Our target today is the HTH cro/C1-type domain-containing protein from Sphingomonas, and domains of this family are best known for binding DNA. The sequence we work with, which may be one domain of the protein, is this:
MANGQIVYIRRVANDDSAPNRIQELLDAQGMSQADLARVANVSFSALNKVIKGTRGLDQEWMRRLAPHLGVTPAELLPVEDNPLSLSKDEKALLARYRAADRGTKAQLARVTEALTGDTGKTDPKIQAA

The site is a mostly polar surface. Helices supply Q23, D27, A28, Q29, D35, R38, V39, P67 and H68, and loops supply G30, M31, S32, G70 and T72. So there are acids at D27 and D35, a base at R38, and a few greasy spots at M31, V39 and P67.

The binder is an antibody Fv, a heavy and a light variable domain, numbered here sequentially along each chain. It starts as:
VH: EVQLQQSGAELVKPGASVKLSCTASGFDLFYDYLHWVKQRPEQGLEWIGRIFLQLGDTKYDPKFQGKATITADTSSNTAYLQLSSLTSEDTAVYYCARTFTPSYWGQGTTLTVSS VL: DIVLTQSQKFMSTSVGDRVSVTCKASQNIGKRLAWYQQKPGQSPKALIYSASKRFSGVPDRFTGSGSGTDFTLTISNVQSEDLAEYFCQQTKGILYTFGGGTKLEIK

This is the structural model for those sequences.
């Protein structure tokens, strides 16, 4: 029973998918659920239910928890439910692209097209470089 | 891949100040804990403090209040440790480390305070 | 101001043995304790968080146990590369503290 403000998600016995990424991110931080409850100033009991999916992970929960886990609110969602989810390699590549000047960006675009294009031919200049 | 690259060794005179750096790659420093830890020869690890930019949170062990200043610059993804009024007691290796329980450590910076 | 005491400063063991490093907290810290390994000339490496949980990539011969005030890091089937200093560290307080360290020597 939710009106878009609180989403109650129950773990289904025949589905072993995690309802969110909170426990995964805790493990990466070396942080217990009790630690997160303390630093985010939330009830341990309420947090445990959100992590398990028996209490909804709403916008307010996401905004409160995400900073302490080193992620954006959207990144608390399972990868398949986050349309902007990027792999580690994709994040690194994007960061390098964003840091590059306009000329280098243009070169990266050209090399990317040449290497991934559907022509099946290899440009000698790209291979030599 | 997560890396913390620290600045090179420093040799400084007593009474001076020094600013050590720790540059992050593979993650955005804005969104995570960054700690500074001191280690003198044959002495254990001493936690100096931490910074967490998104929360505007900077904390220090009382022993380092007035001695240490932790700052960070998101444009360069770099954290800094400034140590003032240097004495021989400040001669040590200084580490930066990432995450709530510090689990990604820089290589350390050796600071020598000598006349 | 939480003080962590590692009563054994030095310990000696042999390859294949089981050894236990202890850490005592000055107050109840629940399970908010981490263990670190520092090999000579290297940065500390995190082994255990929340008293008993291993970080990714840490061999399962490293086992943490305890809660409250008394904590133990157990190394089973000790290997020659386990020659290091071991530190405990608490995460209960806003201010973190480390134990004094225990140097493990391999005979």
């Amino acid at each position: 029973m939710a009106n878009g403000q609180i989403v109650y998600i129950r773990r289904v016995a025949n589905d072993d998918s995690a309802p969110n990424r909170i426990q995964e991110l805790l493990d990466a931080q070396g942080m217990s659920q009790a630690d997160l409850a303390r630093v985010a100033n939330v009830s341990f009991s309420a947090l445990n239910k959100v992590i398990k999916g028996t209490r909804g992970l709403d916008q307010e929960w996401m905004r409160r928890l995400a900073p302490h886990l080193g992620v954006t609110p959207a990144e608390l969602l399972p990868v398949e439910d986050n349309p902007l989810s990027l792999s580690k390699d994709e994040k690194a590549l994007l960061a390098r692209y964003r840091a590059a000047d306009r000329g280098t960006k243009a070169q990266l675009a050209r090399v990317t097209e040449a290497l991934t294009g559907d022509t099946g031919k290899t440009d000698p200049k790209i291979q030599a470089a | 891949e997560v890396q913390l690259q620290q600045s090179g060794a420093e040799l400084v005179k007593p009474g001076a100040s020094v600013k050590l750096s720790c540059t992050a790659s593979g993650f955005d420093l804005f969104y995570d804990y960054l700690h500074w830890v001191k280690q003198r020869p044959e002495q254990g690890l001493e936690w100096i403090g931490r910074i967490f930019l998104q929360l505007g949170d900077t904390k220090y062990d009382p022993k380092f209040q007035g001695k240490a200043t932790i700052t960070a610059d998101t444009s360069s993804n770099t954290a800094y440790l400034q140590l003032s009024s240097l004495t021989s007691e400040d001669t040590a290796v200084y580490y930066c480390a990432r995450t709530f329980t510090p689990s990604y450590w820089g290589q350390g910076t050796t600071l020598t305070v000598s006349s | 101001d939480i003080v962590l005491t590692q009563s054994q400063k030095f310990m000696s063991t042999s390859v294949g043995d089981r050894v236990s490093v202890t850490c005592k907290a000055s107050q109840n810290i629940g399970k908010r304790l981490a263990w670190y390994q520092q090999k000579p000339g290297q940065s500390p490496k995190a082994l255990i968080y929340s008293a008993s949980k291993r970080f990714s990539g840490v061999p399962d011969r490293f086992t943490g146990s305890g809660s409250g005030t008394d904590f133990t890091l157990t190394i089973s089937n000790v290997q020659s590369e386990d020659l290091a200093e071991y530190f405990c560290q608490q995460t209960k307080g806003i201010l973190y503290t480390f134990g004094g360290g225990t140097k493990l020597e391999i005979k």

Everything I say about structure or binding is computed; nothing here has been measured at the bench.

At the start, heavy F100 and T101 in CDR-H3 pair backbone to backbone with target Q29. Heavy CDR-H2 leans on P67 and H68, while the light chain faces D27, G30 and D35. Each design changes two residues of the best version so far, which I call the parent.

The first design combines light R32H, in CDR-L1, with light I94D, in CDR-L3. In the parent, R32 forms a salt bridge with target D35 but also sits close to R38, another positive charge. I94 has no steady contact. Together the changes are predicted to be advantageous, and this design becomes the parent. H32 keeps a hydrogen bond to D35, and D94 has no steady partner in this model. A likely reason is that histidine holds on to the acid while easing the charge clash with R38, though the two changes are not separated.

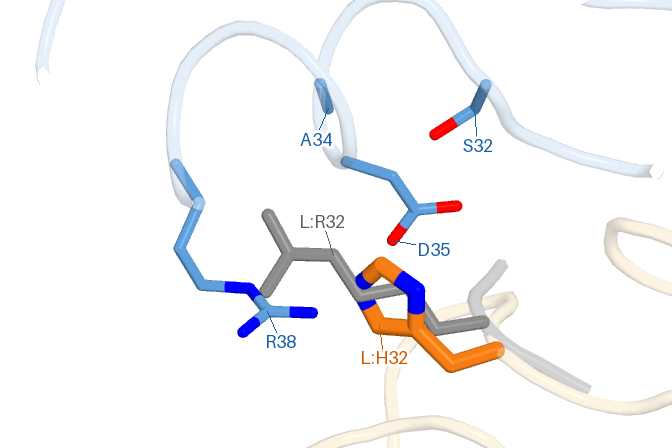
Light R32H with target residues S32, A34, D35 and R38; the old side chain is gray, the new one orange and the target blue. Here and below, any dashes link polar atoms that lie close in one sampled model; the text counts only contacts that most of the models share.

Next comes heavy F52L, in CDR-H2, with heavy F100W, in CDR-H3. F52 now only grazes target P67. F100 does much more: its backbone bonds with Q29, and its ring packs against Q29, M31 and D35. This pair is expected to help, and we carry it forward. L52 still makes only slight contact, with P67 and H68. W100 keeps everything F100 had, then adds packing on V39 and a hydrogen bond to D35. Heavy Y33 also picks up H68. Tryptophan is larger than phenylalanine and has a polar NH, which probably suits a spot where greasy and acidic residues meet.

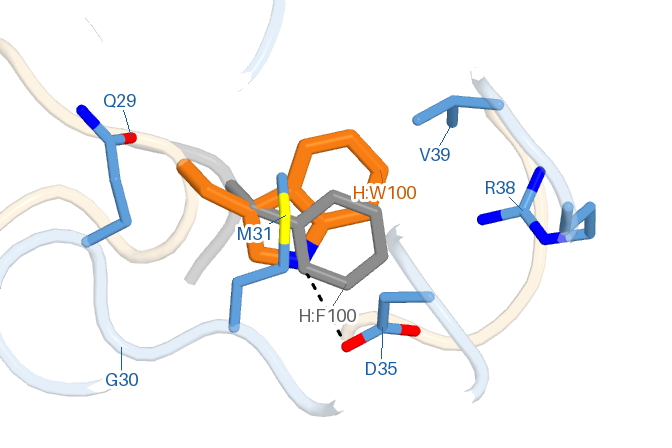
Heavy F100W with target residues Q29, G30, M31, D35, R38 and V39.

Now take heavy T101V, in CDR-H3, and light D94I. T101 pairs with Q29 through its backbone, while its side chain bonds to the backbone of G30 and packs there. D94, in this parent, forms a salt bridge with R38. The combination is predicted to be badly damaging, so the parent stays. The model no longer settles on a binding arrangement, which leaves no new contacts to read. Valine has no hydroxyl to offer G30 and isoleucine no charge to offer R38; either loss could contribute.

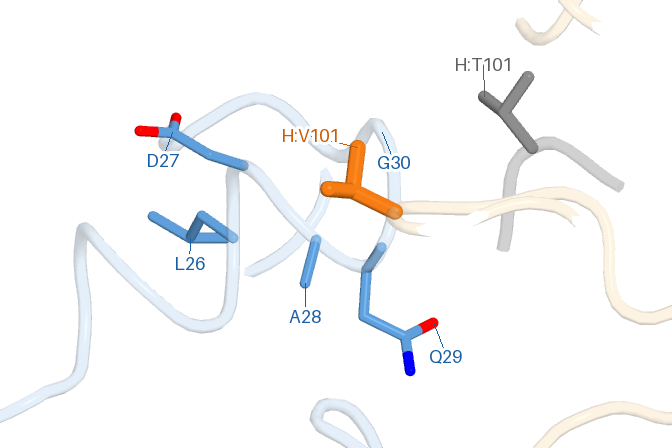
Heavy T101V with target residues L26, D27, A28, Q29 and G30.

Heavy T99E, in CDR-H3, is joined with light F55P, in CDR-L2. T99 packs on target Q29, and F55 lays its ring on G30. How does this pair fare? It is expected to hurt severely, and we return to the parent. Again the prediction can't place the binder with confidence. Proline gives up the aromatic ring over G30, and glutamate brings a negative charge close to a region that already holds D27 and D35. Which of these matters more is unresolved.

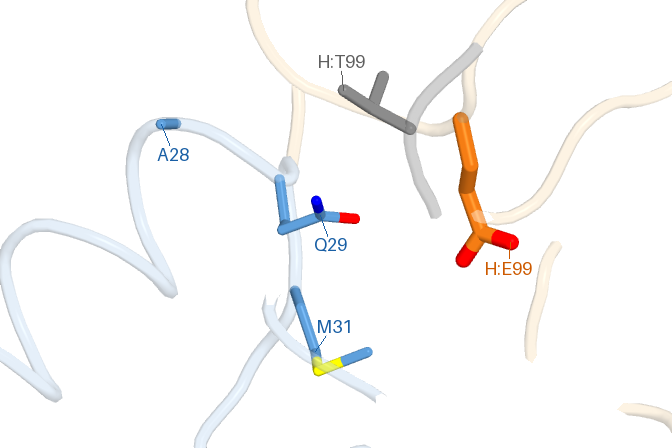
Heavy T99E with target residues A28, Q29 and M31.

The same heavy position returns as T99G, this time with heavy Q54I in CDR-H2. Q54 packs on target P67, and T99 still packs on Q29. This design is predicted to be damaging, though less drastically than the previous one, and it is set aside. I54 keeps the contact with P67, whereas G99 hardly reaches Q29. Glycine has no side chain to fill that space, so the lost packing is a reasonable suspect.

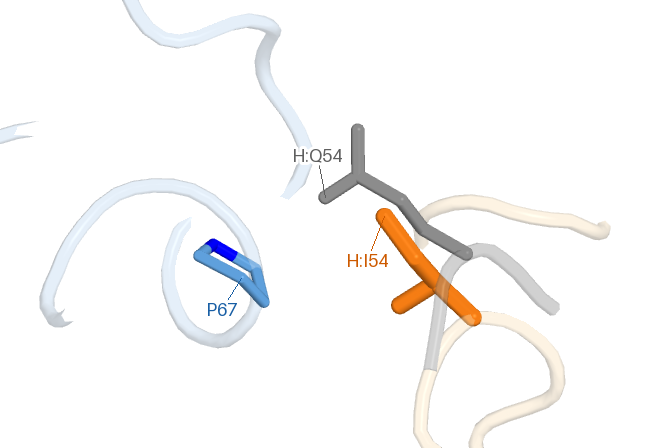
Heavy Q54I with target residue P67.

We move to heavy Y31K, in CDR-H1, plus heavy S103R, in CDR-H3. Y31 packs on target G70 and T72 and shares a backbone-to-backbone bond with G70. S103 makes only passing contact with A28. The pair is predicted to be advantageous, and it becomes the new parent. K31 keeps the packing on G70 but loses the rest, while the R103 side chain gains a hydrogen bond to the backbone of A28. Around them, heavy L55 gains H68 and heavy Y33 leaves H68 for M31. The long, polar arginine may well supply the benefit, but the model doesn't isolate it from Y31K.

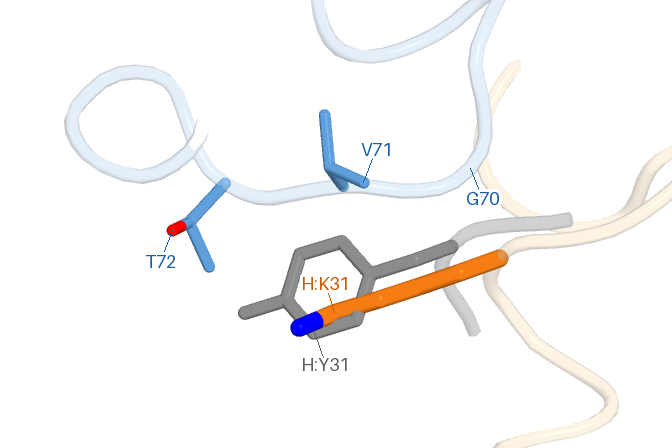
Heavy Y31K with target residues G70, V71 and T72.

On this parent we try heavy Y33R, in CDR-H1, with heavy T99L. Y33 packs on target M31, and T99 on Q29. The result is expected to hurt a great deal, and the parent holds. L99 still packs on Q29, but R33 finds no steady partner, and W100 loses its backbone-to-backbone bond with Q29. Swapping an aromatic ring for a charged chain beside a greasy methionine is a plausible cause.

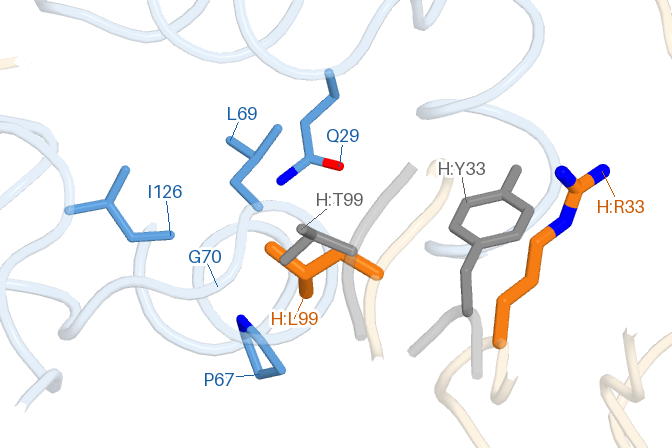
Heavy T99L and heavy Y33R with target residues Q29, P67, L69, G70 and I126.

Heavy T99Y comes with light D94W. Here T99 packs on target Q29, and D94 holds its salt bridge with R38. This design is predicted to be tolerated, with essentially no change, so it does not replace the parent. Y99 spreads over A28 and Q29, and W94 trades the salt bridge for packing on V39. Y33 regains H68, while Q54 lets go of P67. Perhaps the added aromatic packing pays for the lost charge pair.

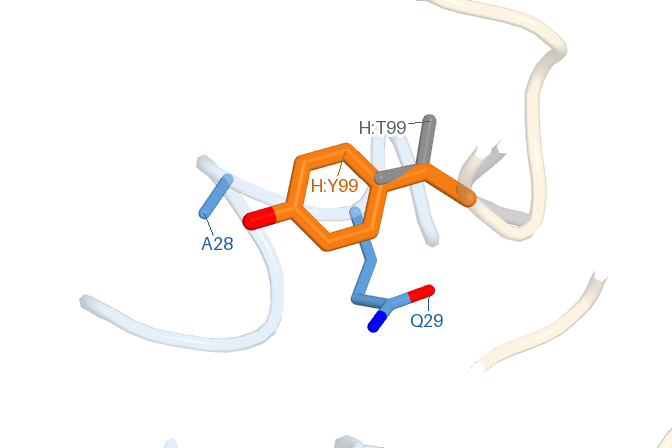
Heavy T99Y with target residues A28 and Q29.

Heavy W100M is paired with light Y49N, a framework position. W100 is the busiest residue we have: backbone bonds to target Q29, a hydrogen bond to D35, and packing on Q29, M31, D35 and V39. Y49 bonds to D27 and packs on D27 and G30. Together the changes are expected to hurt badly, and we keep the parent. No reliable arrangement emerges. Both changes remove an aromatic ring from the interface, which probably matters, but the blame can't be divided.

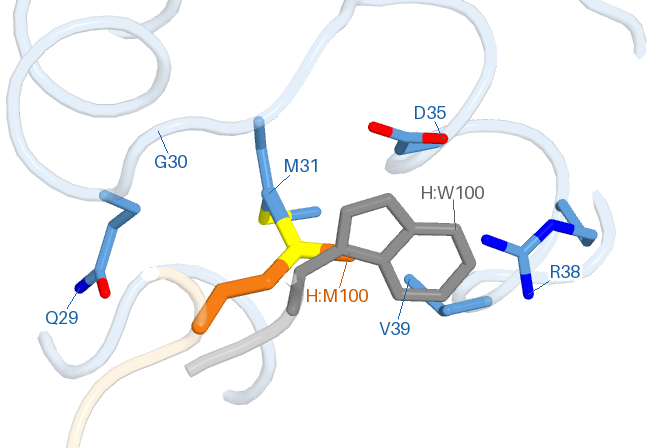
Heavy W100M with target residues Q29, G30, M31, D35, R38 and V39.

Heavy R103F goes with light F55W. R103 bonds through its side chain to the backbone of target A28, and F55 packs on G30. The prediction is strongly damaging, and the parent remains. The binder loses its confident placement. Phenylalanine cannot make arginine's hydrogen bond; at 55, tryptophan is still aromatic but bulkier, and its share of the harm is unclear.

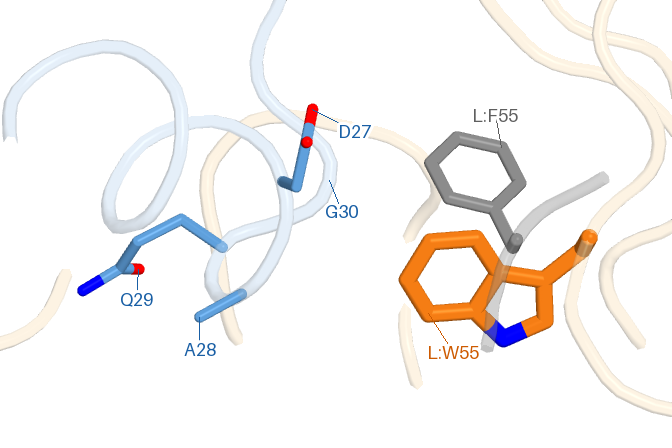
Light F55W with target residues D27, A28, Q29 and G30.

Light F55I now appears with light D94R. F55 is the ring on target G30, and D94 is the acid facing R38. This design, too, is expected to hurt severely, so nothing is carried forward. The modelled interface is not trustworthy enough to describe. Arginine at 94 would set positive against positive, the simplest explanation, although the loss of the ring at 55 may add to it.

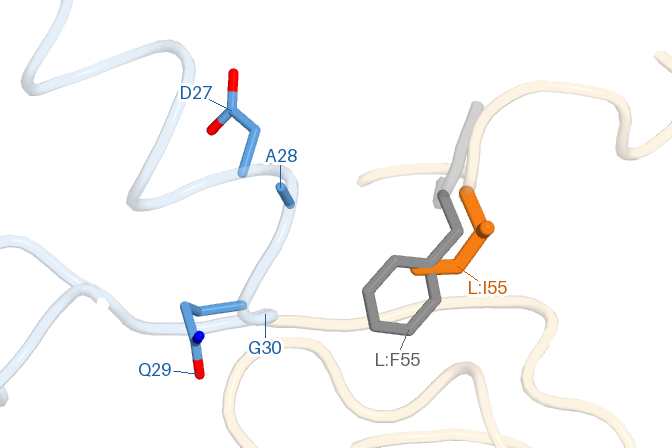
Light F55I with target residues D27, A28, Q29 and G30.

Heavy D32L, in CDR-H1, is combined with light G93W, in CDR-L3. D32 hydrogen-bonds to target Q29, and G93 just brushes R38. The pair is predicted to be very damaging, and the parent stands. The pose is lost once more. Leucine can't replace the hydrogen bond to Q29, and a large ring at 93 may simply not fit.

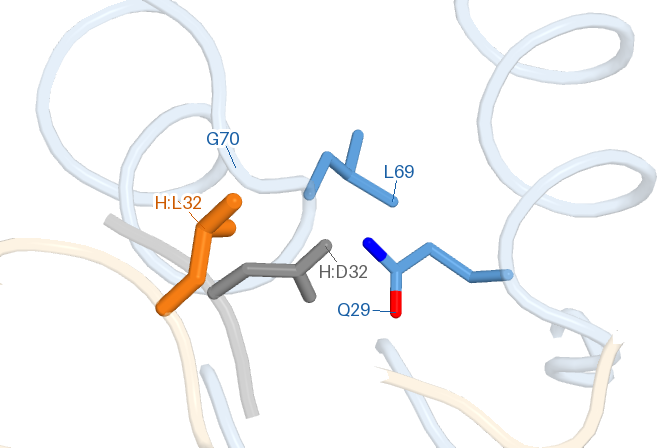
Heavy D32L with target residues Q29, L69 and G70.

Heavy T101P is tested with light S50N, in CDR-L2. T101 has its backbone pairing with target Q29 and its side-chain bond to G30; S50 scarcely meets S32. A large loss is expected here, and we go back to the parent. The model cannot settle the complex. Proline lacks both threonine's hydroxyl and a backbone NH, so it is poorly equipped for this position.

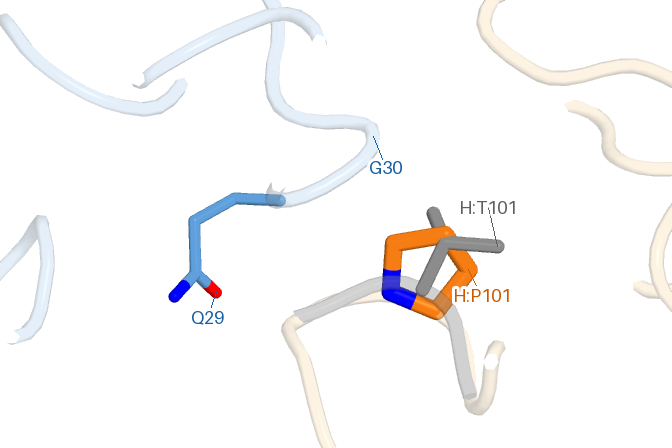
Heavy T101P with target residues Q29 and G30.

Heavy T99V is set beside light S50V. T99 packs on target Q29, and S50 lies at the edge of S32. These changes are predicted to be tolerated, about level with the parent, which we keep. V99 still packs on Q29, and V50 now packs on S32. Y33 recovers H68, and light K53 forms a salt bridge with D27. The contacts don't explain why these gains bring no improvement.

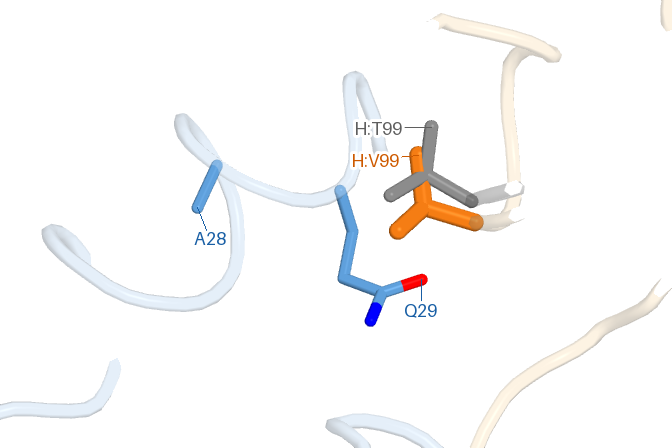
Heavy T99V with target residues A28 and Q29.

Heavy Y33L is joined with heavy R103M. Y33 packs on target M31, and R103 bonds to the backbone of A28. The design is expected to hurt badly, and the parent is unchanged. The binder adopts a different pose, with L33 against D35 and M103 only skimming Q29. A greasy leucine beside an acid is a poor match, and methionine cannot restore arginine's hydrogen bond.

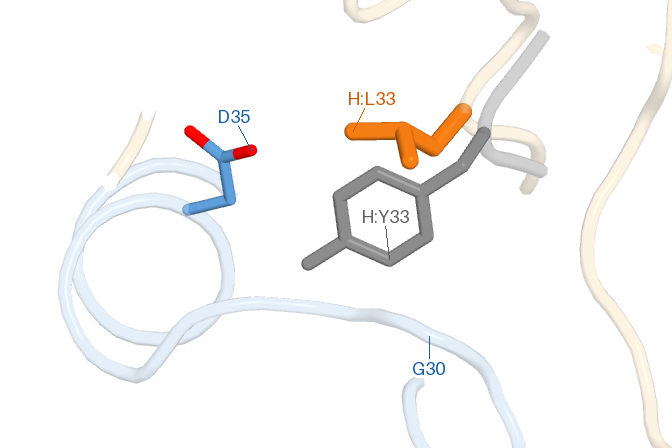
Heavy Y33L with target residues G30 and D35.

Then heavy Y33T meets heavy T101V. Y33 again covers target M31, and T101 again ties the loop to Q29 and G30. The forecast is heavily damaging, and the parent is retained. The pose shifts: T33 finds no steady contact, and V101 only skims A28 and Q29. D32 loses Q29, Q54 loses P67, and L55 loses H68. Losing the ring at 33 and the hydroxyl at 101 fits this picture, without telling us which leads.

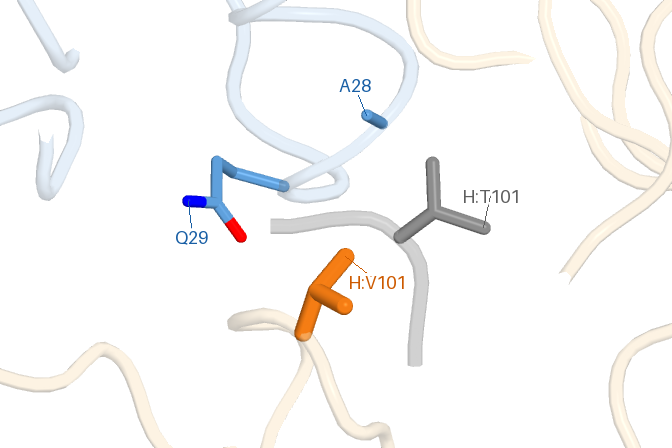
Heavy T101V with target residues A28 and Q29.

So the best design is the parent that gained heavy Y31K and S103R, on top of heavy F52L and F100W and light R32H and I94D. It is predicted to be far better than the start, with a confident interface. Its sequence is:
VH: EVQLQQSGAELVKPGASVKLSCTASGFDLFKDYLHWVKQRPEQGLEWIGRILLQLGDTKYDPKFQGKATITADTSSNTAYLQLSSLTSEDTAVYYCARTWTPRYWGQGTTLTVSS VL: DIVLTQSQKFMSTSVGDRVSVTCKASQNIGKHLAWYQQKPGQSPKALIYSASKRFSGVPDRFTGSGSGTDFTLTISNVQSEDLAEYFCQQTKGDLYTFGGGTKLEIK

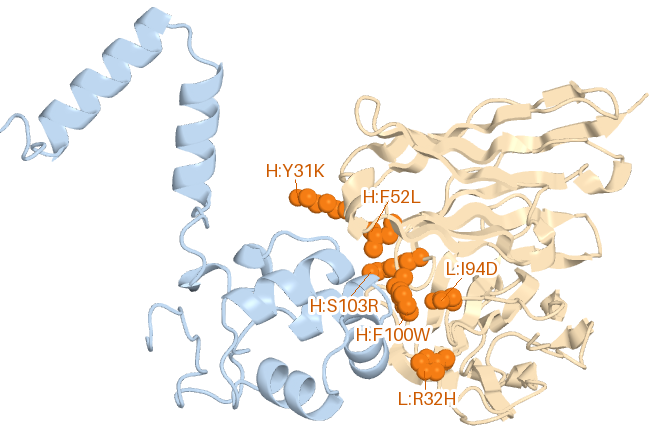
The whole final complex, with the target pale blue, the binder pale orange, and the side chains that differ from the start as orange spheres.

What does this target want from a binder? The predictions favor a heavy CDR-H3 built around W100, a large aromatic that can also hydrogen-bond to D35. Beside it they favor T101, small and carrying a hydroxyl for G30; valine and proline both fare badly there, always alongside another change. At 103, arginine is favored for its bond to A28, and greasy replacements go with large losses. Position 99 is more forgiving: threonine, valine and tyrosine all look acceptable, while glycine and glutamate appear only in poorer designs.

In heavy CDR-H1, Y33 seems to need its aromatic ring, since arginine, leucine and threonine all accompany heavy losses, and D32 looks worth keeping for Q29. On the light chain, the predictions favor H32 facing D35, and aromatics at Y49 and F55. At 94, an acid suits R38 and tryptophan may pass, but a second positive charge is best avoided. Because the changes come in pairs, treat these as leanings for each position, not proofs.